The binder, an antibody Fv, covers an acidic N-terminal loop, the helix that follows it and part of the C-terminal tail of a SWIM zinc finger family protein from Lactiplantibacillus plantarum.

Target: MDWEDYFPTAIAERGYDYYLQGYVTDLKRTKTQITAMVTGTQDYGVVIDLANGDFHGGACECPYANSHPYCKHMAAVLCQATAADKPASPGLFECGVGP

Starting design: VH: QVQLQQSGAEVMKPGASVKISCKGTGYTSTSLRLEWVKQRPGHGLERIGEIGVSTGETNYNEKFRGKATFTADKSSKTAYMQLSSLTSEDSAVYYCARRKIRPGIKVYWGQGTSVTVSS VL: DVLMTQTPLSLPVSLGDQASISCRSSQSLLDDDGNTYLEWYLQKPGQSPKLLIYKVSNRASGVPDRFSGSGSGTDFTLKISRVEAEDLGVYYCFQLWDITGTFGGGTKLEIK

Backbone model:
Amino acid sequence: MDWEDYFPTAIAERGYDYYLQGYVTDLKRTKTQITAMVTGTQDYGVVIDLANGDFHGGACECPYANSHPYCKHMAAVLCQATAADKPASPGLFECGVGP
Amino acid sequence: QVQLQQSGAEVMKPGASVKISCKGTGYTSTSLRLEWVKQRPGHGLERIGEIGVSTGETNYNEKFRGKATFTADKSSKTAYMQLSSLTSEDSAVYYCARRKIRPGIKVYWGQGTSVTVSS
Amino acid sequence: DVLMTQTPLSLPVSLGDQASISCRSSQSLLDDDGNTYLEWYLQKPGQSPKLLIYKVSNRASGVPDRFSGSGSGTDFTLKISRVEAEDLGVYYCFQLWDITGTFGGGTKLEIK
């Protein structure tokens, strides 16, 4: 699932930092959604919408998401979900776009 | 390896438009965001903005809104920048760059494209 | 867009000296996640820029430990503990706090 291209570079980088810090919890995935909690200044619920297994937008409880379609909390959830999809791994990639 | 290859030097007349390209190779993801940076002699680096190659999503630094227009071709992993209404102030080297966040941050730069605007 | 101001514009040094370059932003670069999104780049003559430091103090891959970054809020410093010939060039700070990131005006590190 490719998702980074939807996010401004600054937002994607912040999301990755959140993911690395272990702030994404309670990640659950169905055919149509990924849901999780993201801990930062406050705890925020995140919903990622899926269409045919691909990223199709979502929502976040954070104030930034009131006026922007893609926030760092959504990016963090996508980082964790993408990492869970890779069975092997180590070293070169942890989340996001490879070489 | 990741590489960004830019189009060749351009010599243009004032008032014309020019379109330069940046092609990414050596990566497996279709997700590719590219930034454009201007460097005039004596003026340092200026960020122009960025484009997502597969989505067409853009942002522009305010100074370049109306001057630069980004487009992209997903199938060839190529980004384009068009500069309009050229003046001598547009004479510069233009770089494209790509950020890879993992592991650690790496920034890959194209070789630069020289644009010269002369009468 | 956030304004980035570097001082000095030119920094003449002897090899082996410590060098210190200052960068100030027009507003805080601290995000609500506790991270500060300030970077340093070096551009050597005839080359593309290279990332040295990200998030104030983290060295990019392959950057020698004689380079260190510090600062917070709006005031940031890049230090080179012992300048070598390969360190000469123009240094730029860059903020990625705003989605429309901006560079500072540059500081040329050159031999006295």

All structures and binding outcomes here are computed, not measured. H: and L: mark the binder's heavy and light chains, each numbered sequentially; unprefixed residues are the target's. The baseline is the best design so far.

## Variant 1

Do H:Thr30 to Ser and H:Gly52 to Ser leave affinity intact?

Prediction: No, affinity drops. In CDR-H1, H:Ser30 loses the threonine's hydrogen bonds to Asp2. In CDR-H2, H:Ser52 adds hydrogen bonds to Asp5, but H:Thr55 loses some, suggesting competition for that residue. Either replacement could be responsible.

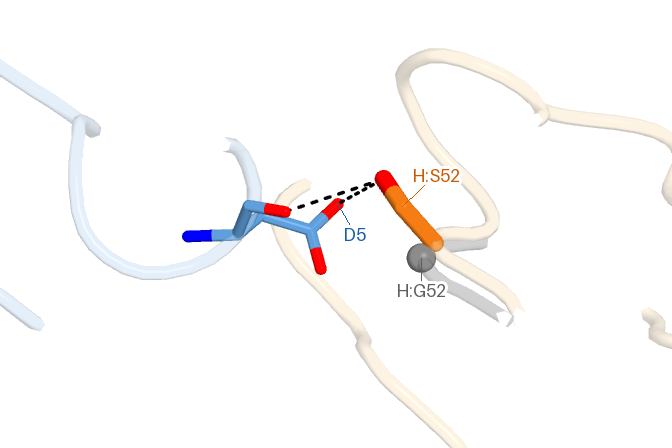
H:Gly52 to Ser beside Asp5, with the old residue gray, the new orange and the target blue. Throughout, dashed lines are the polar contacts of just the one model drawn; the text goes by what most predictions agree on, which may be fewer bonds.

## Variant 2

What consequence does H:Gly26 to Arg have for binding?

Prediction: Essentially none. This CDR-H1 glycine only grazes Pro99, and arginine finds no lasting partner, so its charge apparently goes unused.

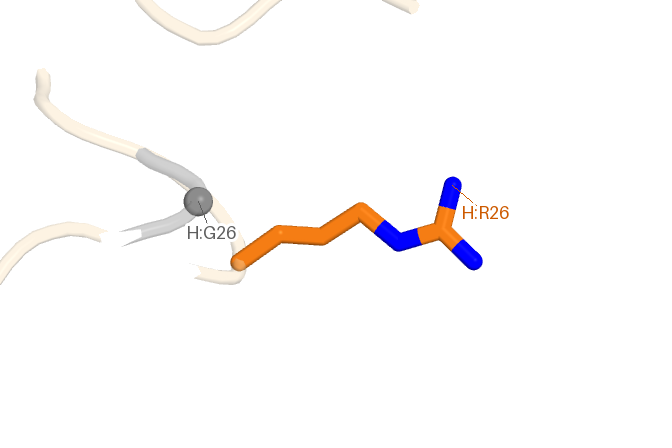
H:Gly26 to Arg, with no target residue close enough to show.

## Variant 3

Are H:Arg99 to Lys and L:Asp31 to Glu together beneficial, detrimental or neutral?

Prediction: Beneficial. Both preserve charge while changing reach. H:Lys99 in CDR-H3 still lies against Thr9 and pairs with Glu13, and L:Glu31 in CDR-L1 retains salt bridges to Arg14 and Lys72. Nearby, L:Asp33 gains a hydrogen bond to Gln21, while H:Arg102 loses contact with Cys95. These contacts do not clearly explain the gain. Both replacements enter the baseline.

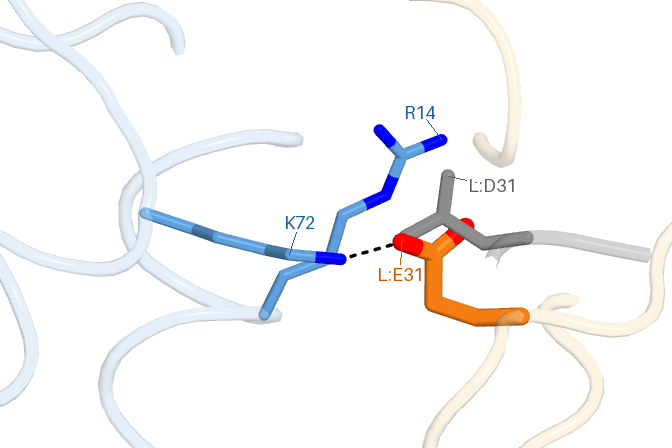
L:Asp31 to Glu beside Arg14 and Lys72.

## Variant 4

With H:Leu32 to Tyr, L:Asp32 to Glu and L:Lys55 to Leu, is binding tighter or looser?

Prediction: Much looser. Leucine cannot form the salt bridge that L:Lys55 in CDR-L2 makes with Asp17, and L:Tyr37 also loses its hydrogen bond there. L:Glu32 keeps the Lys72 bridge but gives up Tyr18 and Thr41, while H:Tyr32 loses a backbone hydrogen bond to Asp5. Leaving Asp17 without these partners is plausibly part of the cost.

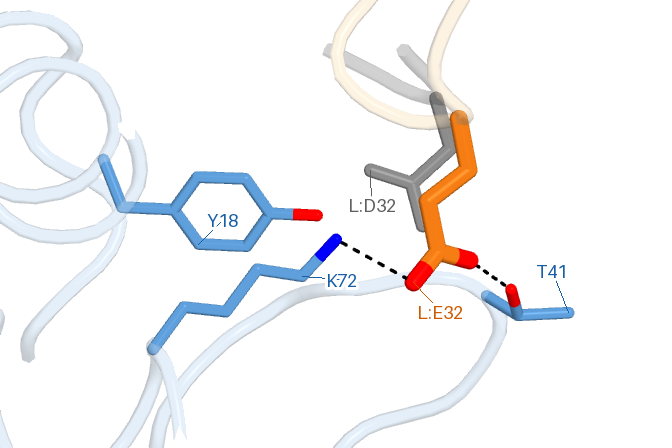
L:Asp32 to Glu near Tyr18, Thr41 and Lys72.

## Variant 5

Briefly: H:Arg33 to Met and binding?

Prediction: Improves it. This CDR-H1 arginine hydrogen-bonds to the backbone of Asp5 and Phe7. Methionine instead rests against Asp5, and H:Glu57 gains contact with Tyr6. A flexible, neutral chain may fit here without the cost of stripping water from a charge. H:Met33 is carried forward.

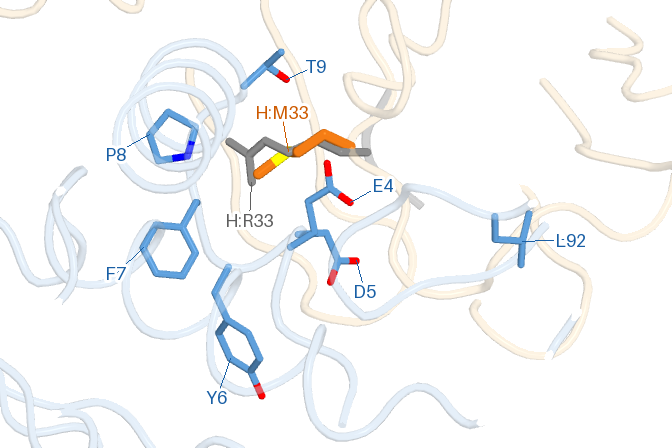
H:Arg33 to Met beside the target stretch from Glu4 to Thr9.

## Variant 6

Does affinity survive H:Met33 to Ile, H:Lys99 to Arg and L:Asp33 to Tyr undiminished?

Prediction: No, it falls. H:Ile33 touches Glu4 as well as Asp5, and H:Arg99 keeps Glu13 but leaves Thr9. L:Tyr33 trades a hydrogen bond to Gln21 for wider packing and bonds to the backbone of Thr39 and Gly40. With so much contact added, the cause of the decline is unclear.

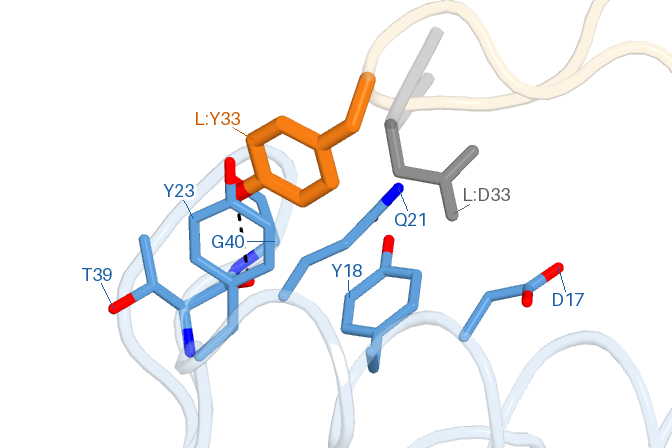
L:Asp33 to Tyr near Tyr18, Gln21, Tyr23, Thr39 and Gly40.

## Variant 7

What does H:Ile101 to Phe do to binding?

Prediction: Binding is about the same. Both CDR-H3 side chains lie against Ala12, Glu13 and Tyr16, so this helix face seems to accept either hydrophobic shape. Isoleucine stays.

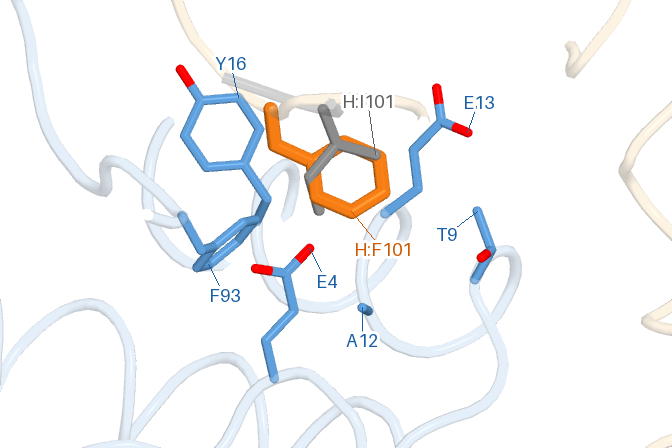
H:Ile101 to Phe beside Ala12, Glu13 and Tyr16.

## Variant 8

Which label fits H:Gly104 to Glu, L:Glu39 to Asp and L:Ile99 to Thr: beneficial, detrimental or neutral?

Prediction: Beneficial. L:Glu39 sits close to the like-charged Glu13, and the shorter aspartate withdraws, probably easing repulsion. L:Thr99 in CDR-L3 preserves packing against Pro8 and Ile11, while H:104 has no persistent contact before or after. Elsewhere, H:Arg102 reaches Trp3. No single replacement can be credited, and all three join the baseline.

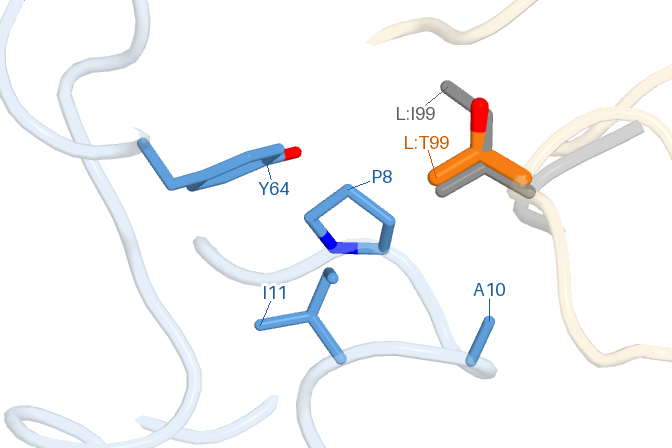
L:Ile99 to Thr beside Pro8 and Ile11.

## Variant 9

Do H:Thr28 to Ile, H:Gly52 to Arg and L:Asp33 to Leu tighten or loosen binding?

Prediction: They loosen it greatly. Lacking a hydroxyl, H:Ile28 loses the hydrogen bonds to the backbone of Gly98 and Pro99. H:Arg52 engages Asp5 and Tyr6, but H:Ser31 loses contacts along the same loop, perhaps through crowding. L:Leu33 keeps Tyr18 and Tyr23 and removes a charge near Asp17, so the heavy-chain changes look the likelier causes.

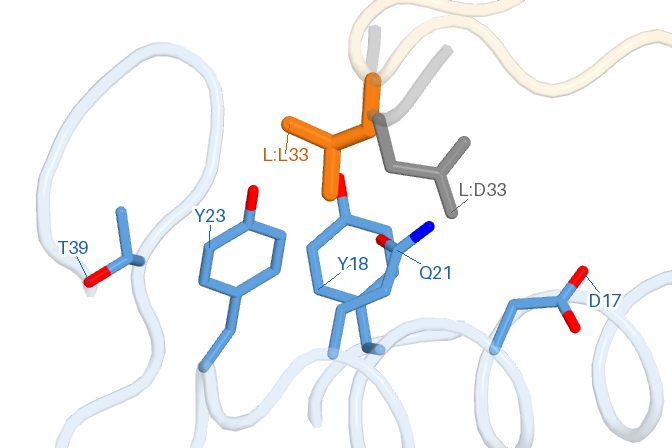
L:Asp33 to Leu near Asp17, Tyr18 and Tyr23.

## Variant 10

In short, how do H:Ser29 to Glu and L:Tyr37 to Glu affect binding?

Prediction: They impair it. L:Tyr37 in CDR-L1 lies across Glu13 and Arg14 and hydrogen-bonds to Asp17. Glutamate keeps only the Glu13 contact and places negative charge near both acids, a likely penalty. H:29 merely loses a faint contact with Asp2, though H:Ser31 also sheds hydrogen bonds.

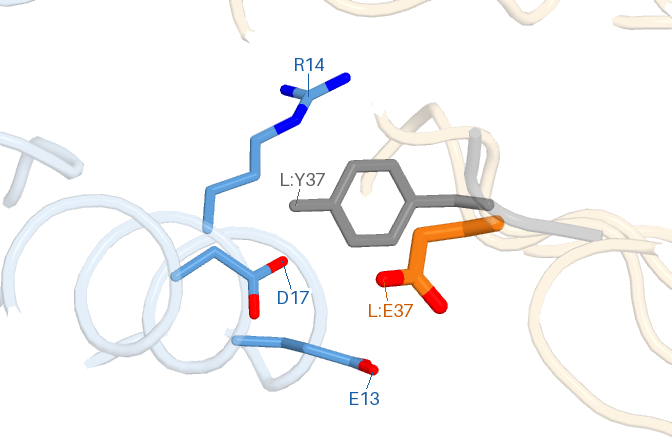
L:Tyr37 to Glu beside Glu13, Arg14 and Asp17.

## Variant 11

Does H:Leu32 to Thr leave affinity intact?

Prediction: Yes, it holds. Both residues only brush Asp5, so this CDR-H1 side chain probably contributes little directly. The baseline keeps leucine.

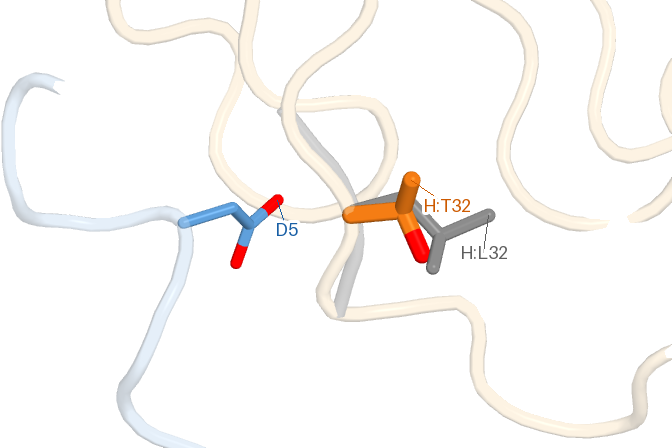
H:Leu32 to Thr near Asp5.

## Variant 12

What consequence does H:Asn59 to Asp have for binding?

Prediction: None to speak of. The CDR-H2 asparagine touches Pro8 and aspartate does not, while L:Asp33 picks up Gln21. The Pro8 contact may be minor or compensated. Asparagine stays.

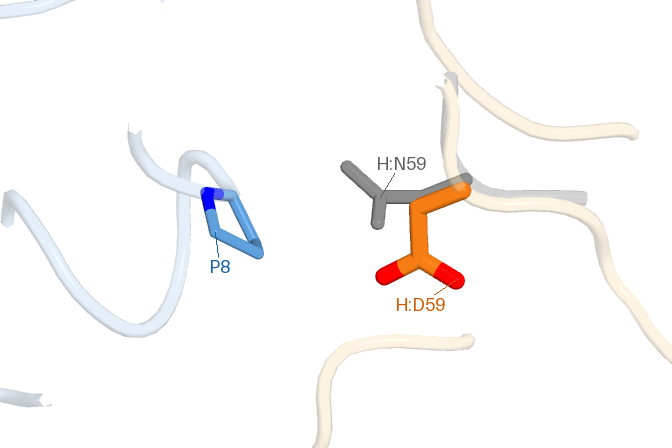
H:Asn59 to Asp near Pro8.

## Variant 13

Is the pairing of H:Gly26 to Asn and H:Arg98 to Tyr beneficial, detrimental or neutral?

Prediction: Neutral. H:26 stays clear of the target, and tyrosine gives up only a marginal contact between CDR-H3 and Glu4. Both positions appear peripheral, and neither replacement is kept.

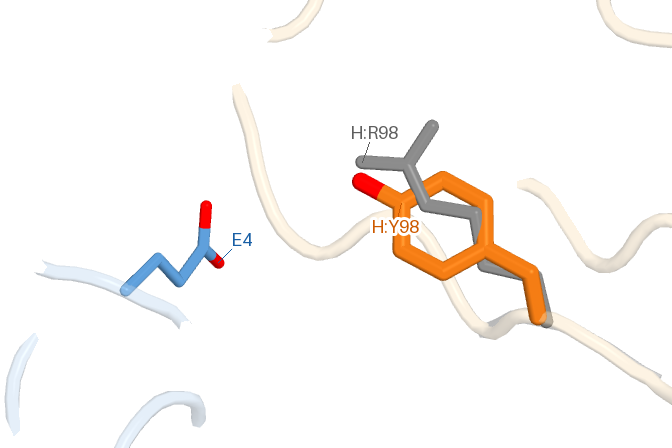
H:Arg98 to Tyr near Glu4.

## Variant 14

With H:Gly52 to Ser and H:Lys99 to Phe, does the binder hold more tightly or more loosely?

Prediction: More loosely. Phenylalanine loses both Thr9 and the Glu13 salt bridge. H:Ser52 again hydrogen-bonds to Asp5, but the binder shifts on the target and H:Ser31 loses contacts. The missing charge is a plausible cause, although serine also accompanies the decline in variant 1.

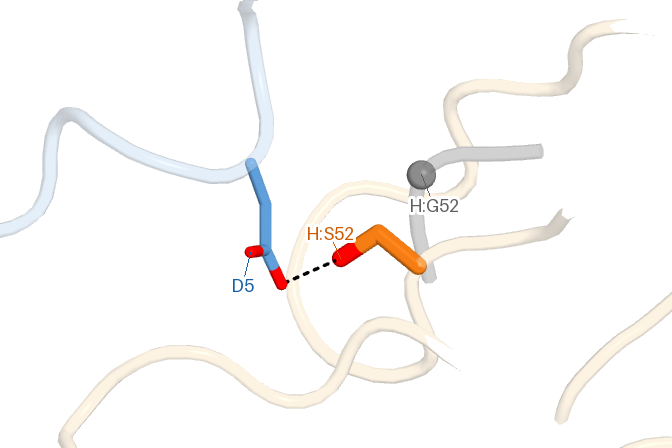
H:Gly52 to Ser beside Asp5.

## Variant 15

Briefly: L:Tyr37 to Leu with L:Lys55 to Glu, and binding?

Prediction: They weaken it. L:Leu37 keeps Glu13 and Arg14 and adds Ala10, but cannot hydrogen-bond to Asp17. L:Glu55 swaps the Asp17 salt bridge for like charge near Glu13 and Asp17. As in variants 4 and 10, depriving Asp17 of partners seems costly.

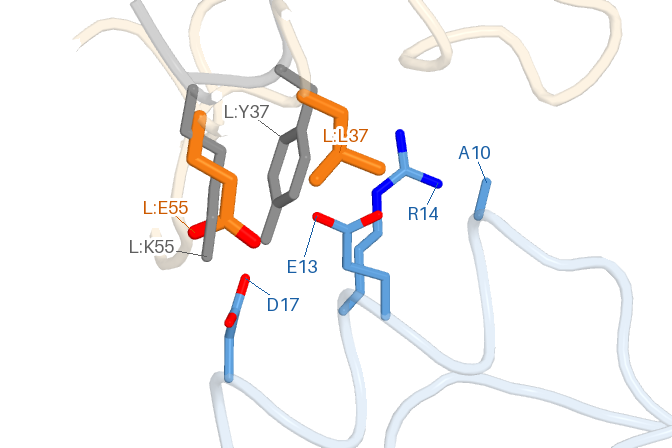
L:Tyr37 to Leu and L:Lys55 to Glu near Ala10, Glu13, Arg14 and Asp17.

## Variant 16

Is affinity preserved with H:Ser31 to Asp and H:Leu32 to Met?

Prediction: Yes, it is about level. H:Ser31 hydrogen-bonds to the backbone of Glu4 and Asp5 and to the Asp5 side chain. Aspartate bonds to the backbone from Trp3 to Asp5 but sits among three acids, so attraction and repulsion may cancel. H:Met32, like leucine, only skims Asp5. The baseline stands.

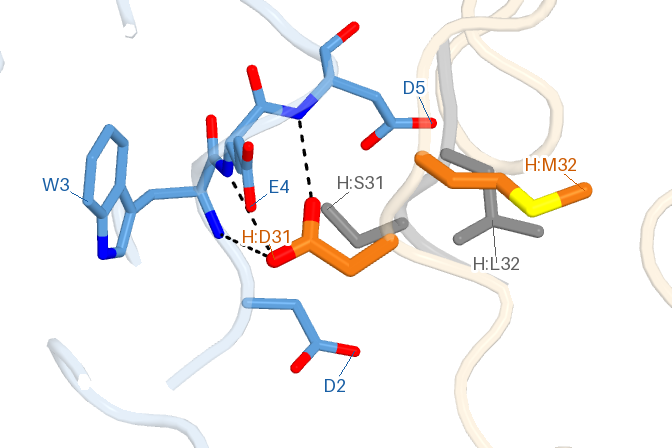
H:Ser31 to Asp and H:Leu32 to Met beside Asp2, Trp3, Glu4 and Asp5.

## What this target wants

Variant 8 is the best design overall, with a confidently modelled interface and much stronger predicted binding than the start. It carries H:Met33, H:Lys99, H:Glu104, L:Glu31, L:Asp39 and L:Thr99.

Final design: VH: QVQLQQSGAEVMKPGASVKISCKGTGYTSTSLMLEWVKQRPGHGLERIGEIGVSTGETNYNEKFRGKATFTADKSSKTAYMQLSSLTSEDSAVYYCARKKIRPEIKVYWGQGTSVTVSS VL: DVLMTQTPLSLPVSLGDQASISCRSSQSLLEDDGNTYLDWYLQKPGQSPKLLIYKVSNRASGVPDRFSGSGSGTDFTLKISRVEAEDLGVYYCFQLWDTTGTFGGGTKLEIK

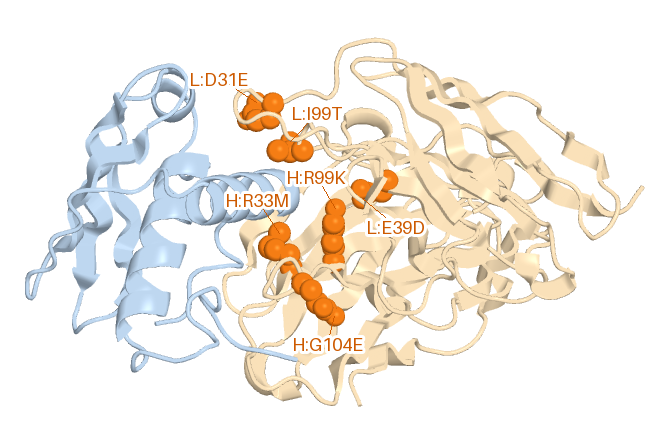
The final complex, with the target pale blue, the binder pale orange and side chains that differ from the start as orange spheres.

Along the helix, the predictions favor matched charges: lysine at H:99 for Glu13, lysine at L:55 and tyrosine at L:37 for Asp17, and acids at L:31 and L:32 for Arg14 and Lys72. Hydrophobic packing at H:101 can come from isoleucine or phenylalanine.

At the N-terminal loop they favor methionine over arginine at H:33, the only gain traced to one replacement. Small polar residues at H:31, H:54 and H:55 supply hydrogen bonds around Asp5, H:Glu50 holds Thr9, H:Arg102 pairs with Glu4, and H:Thr28 anchors the tail.

Although the evidence comes from combined replacements, the predictions argue against enlarging H:Gly52, making L:Asp33 hydrophobic, removing the partners of Glu13 and Asp17, or putting acids at L:37 and L:55.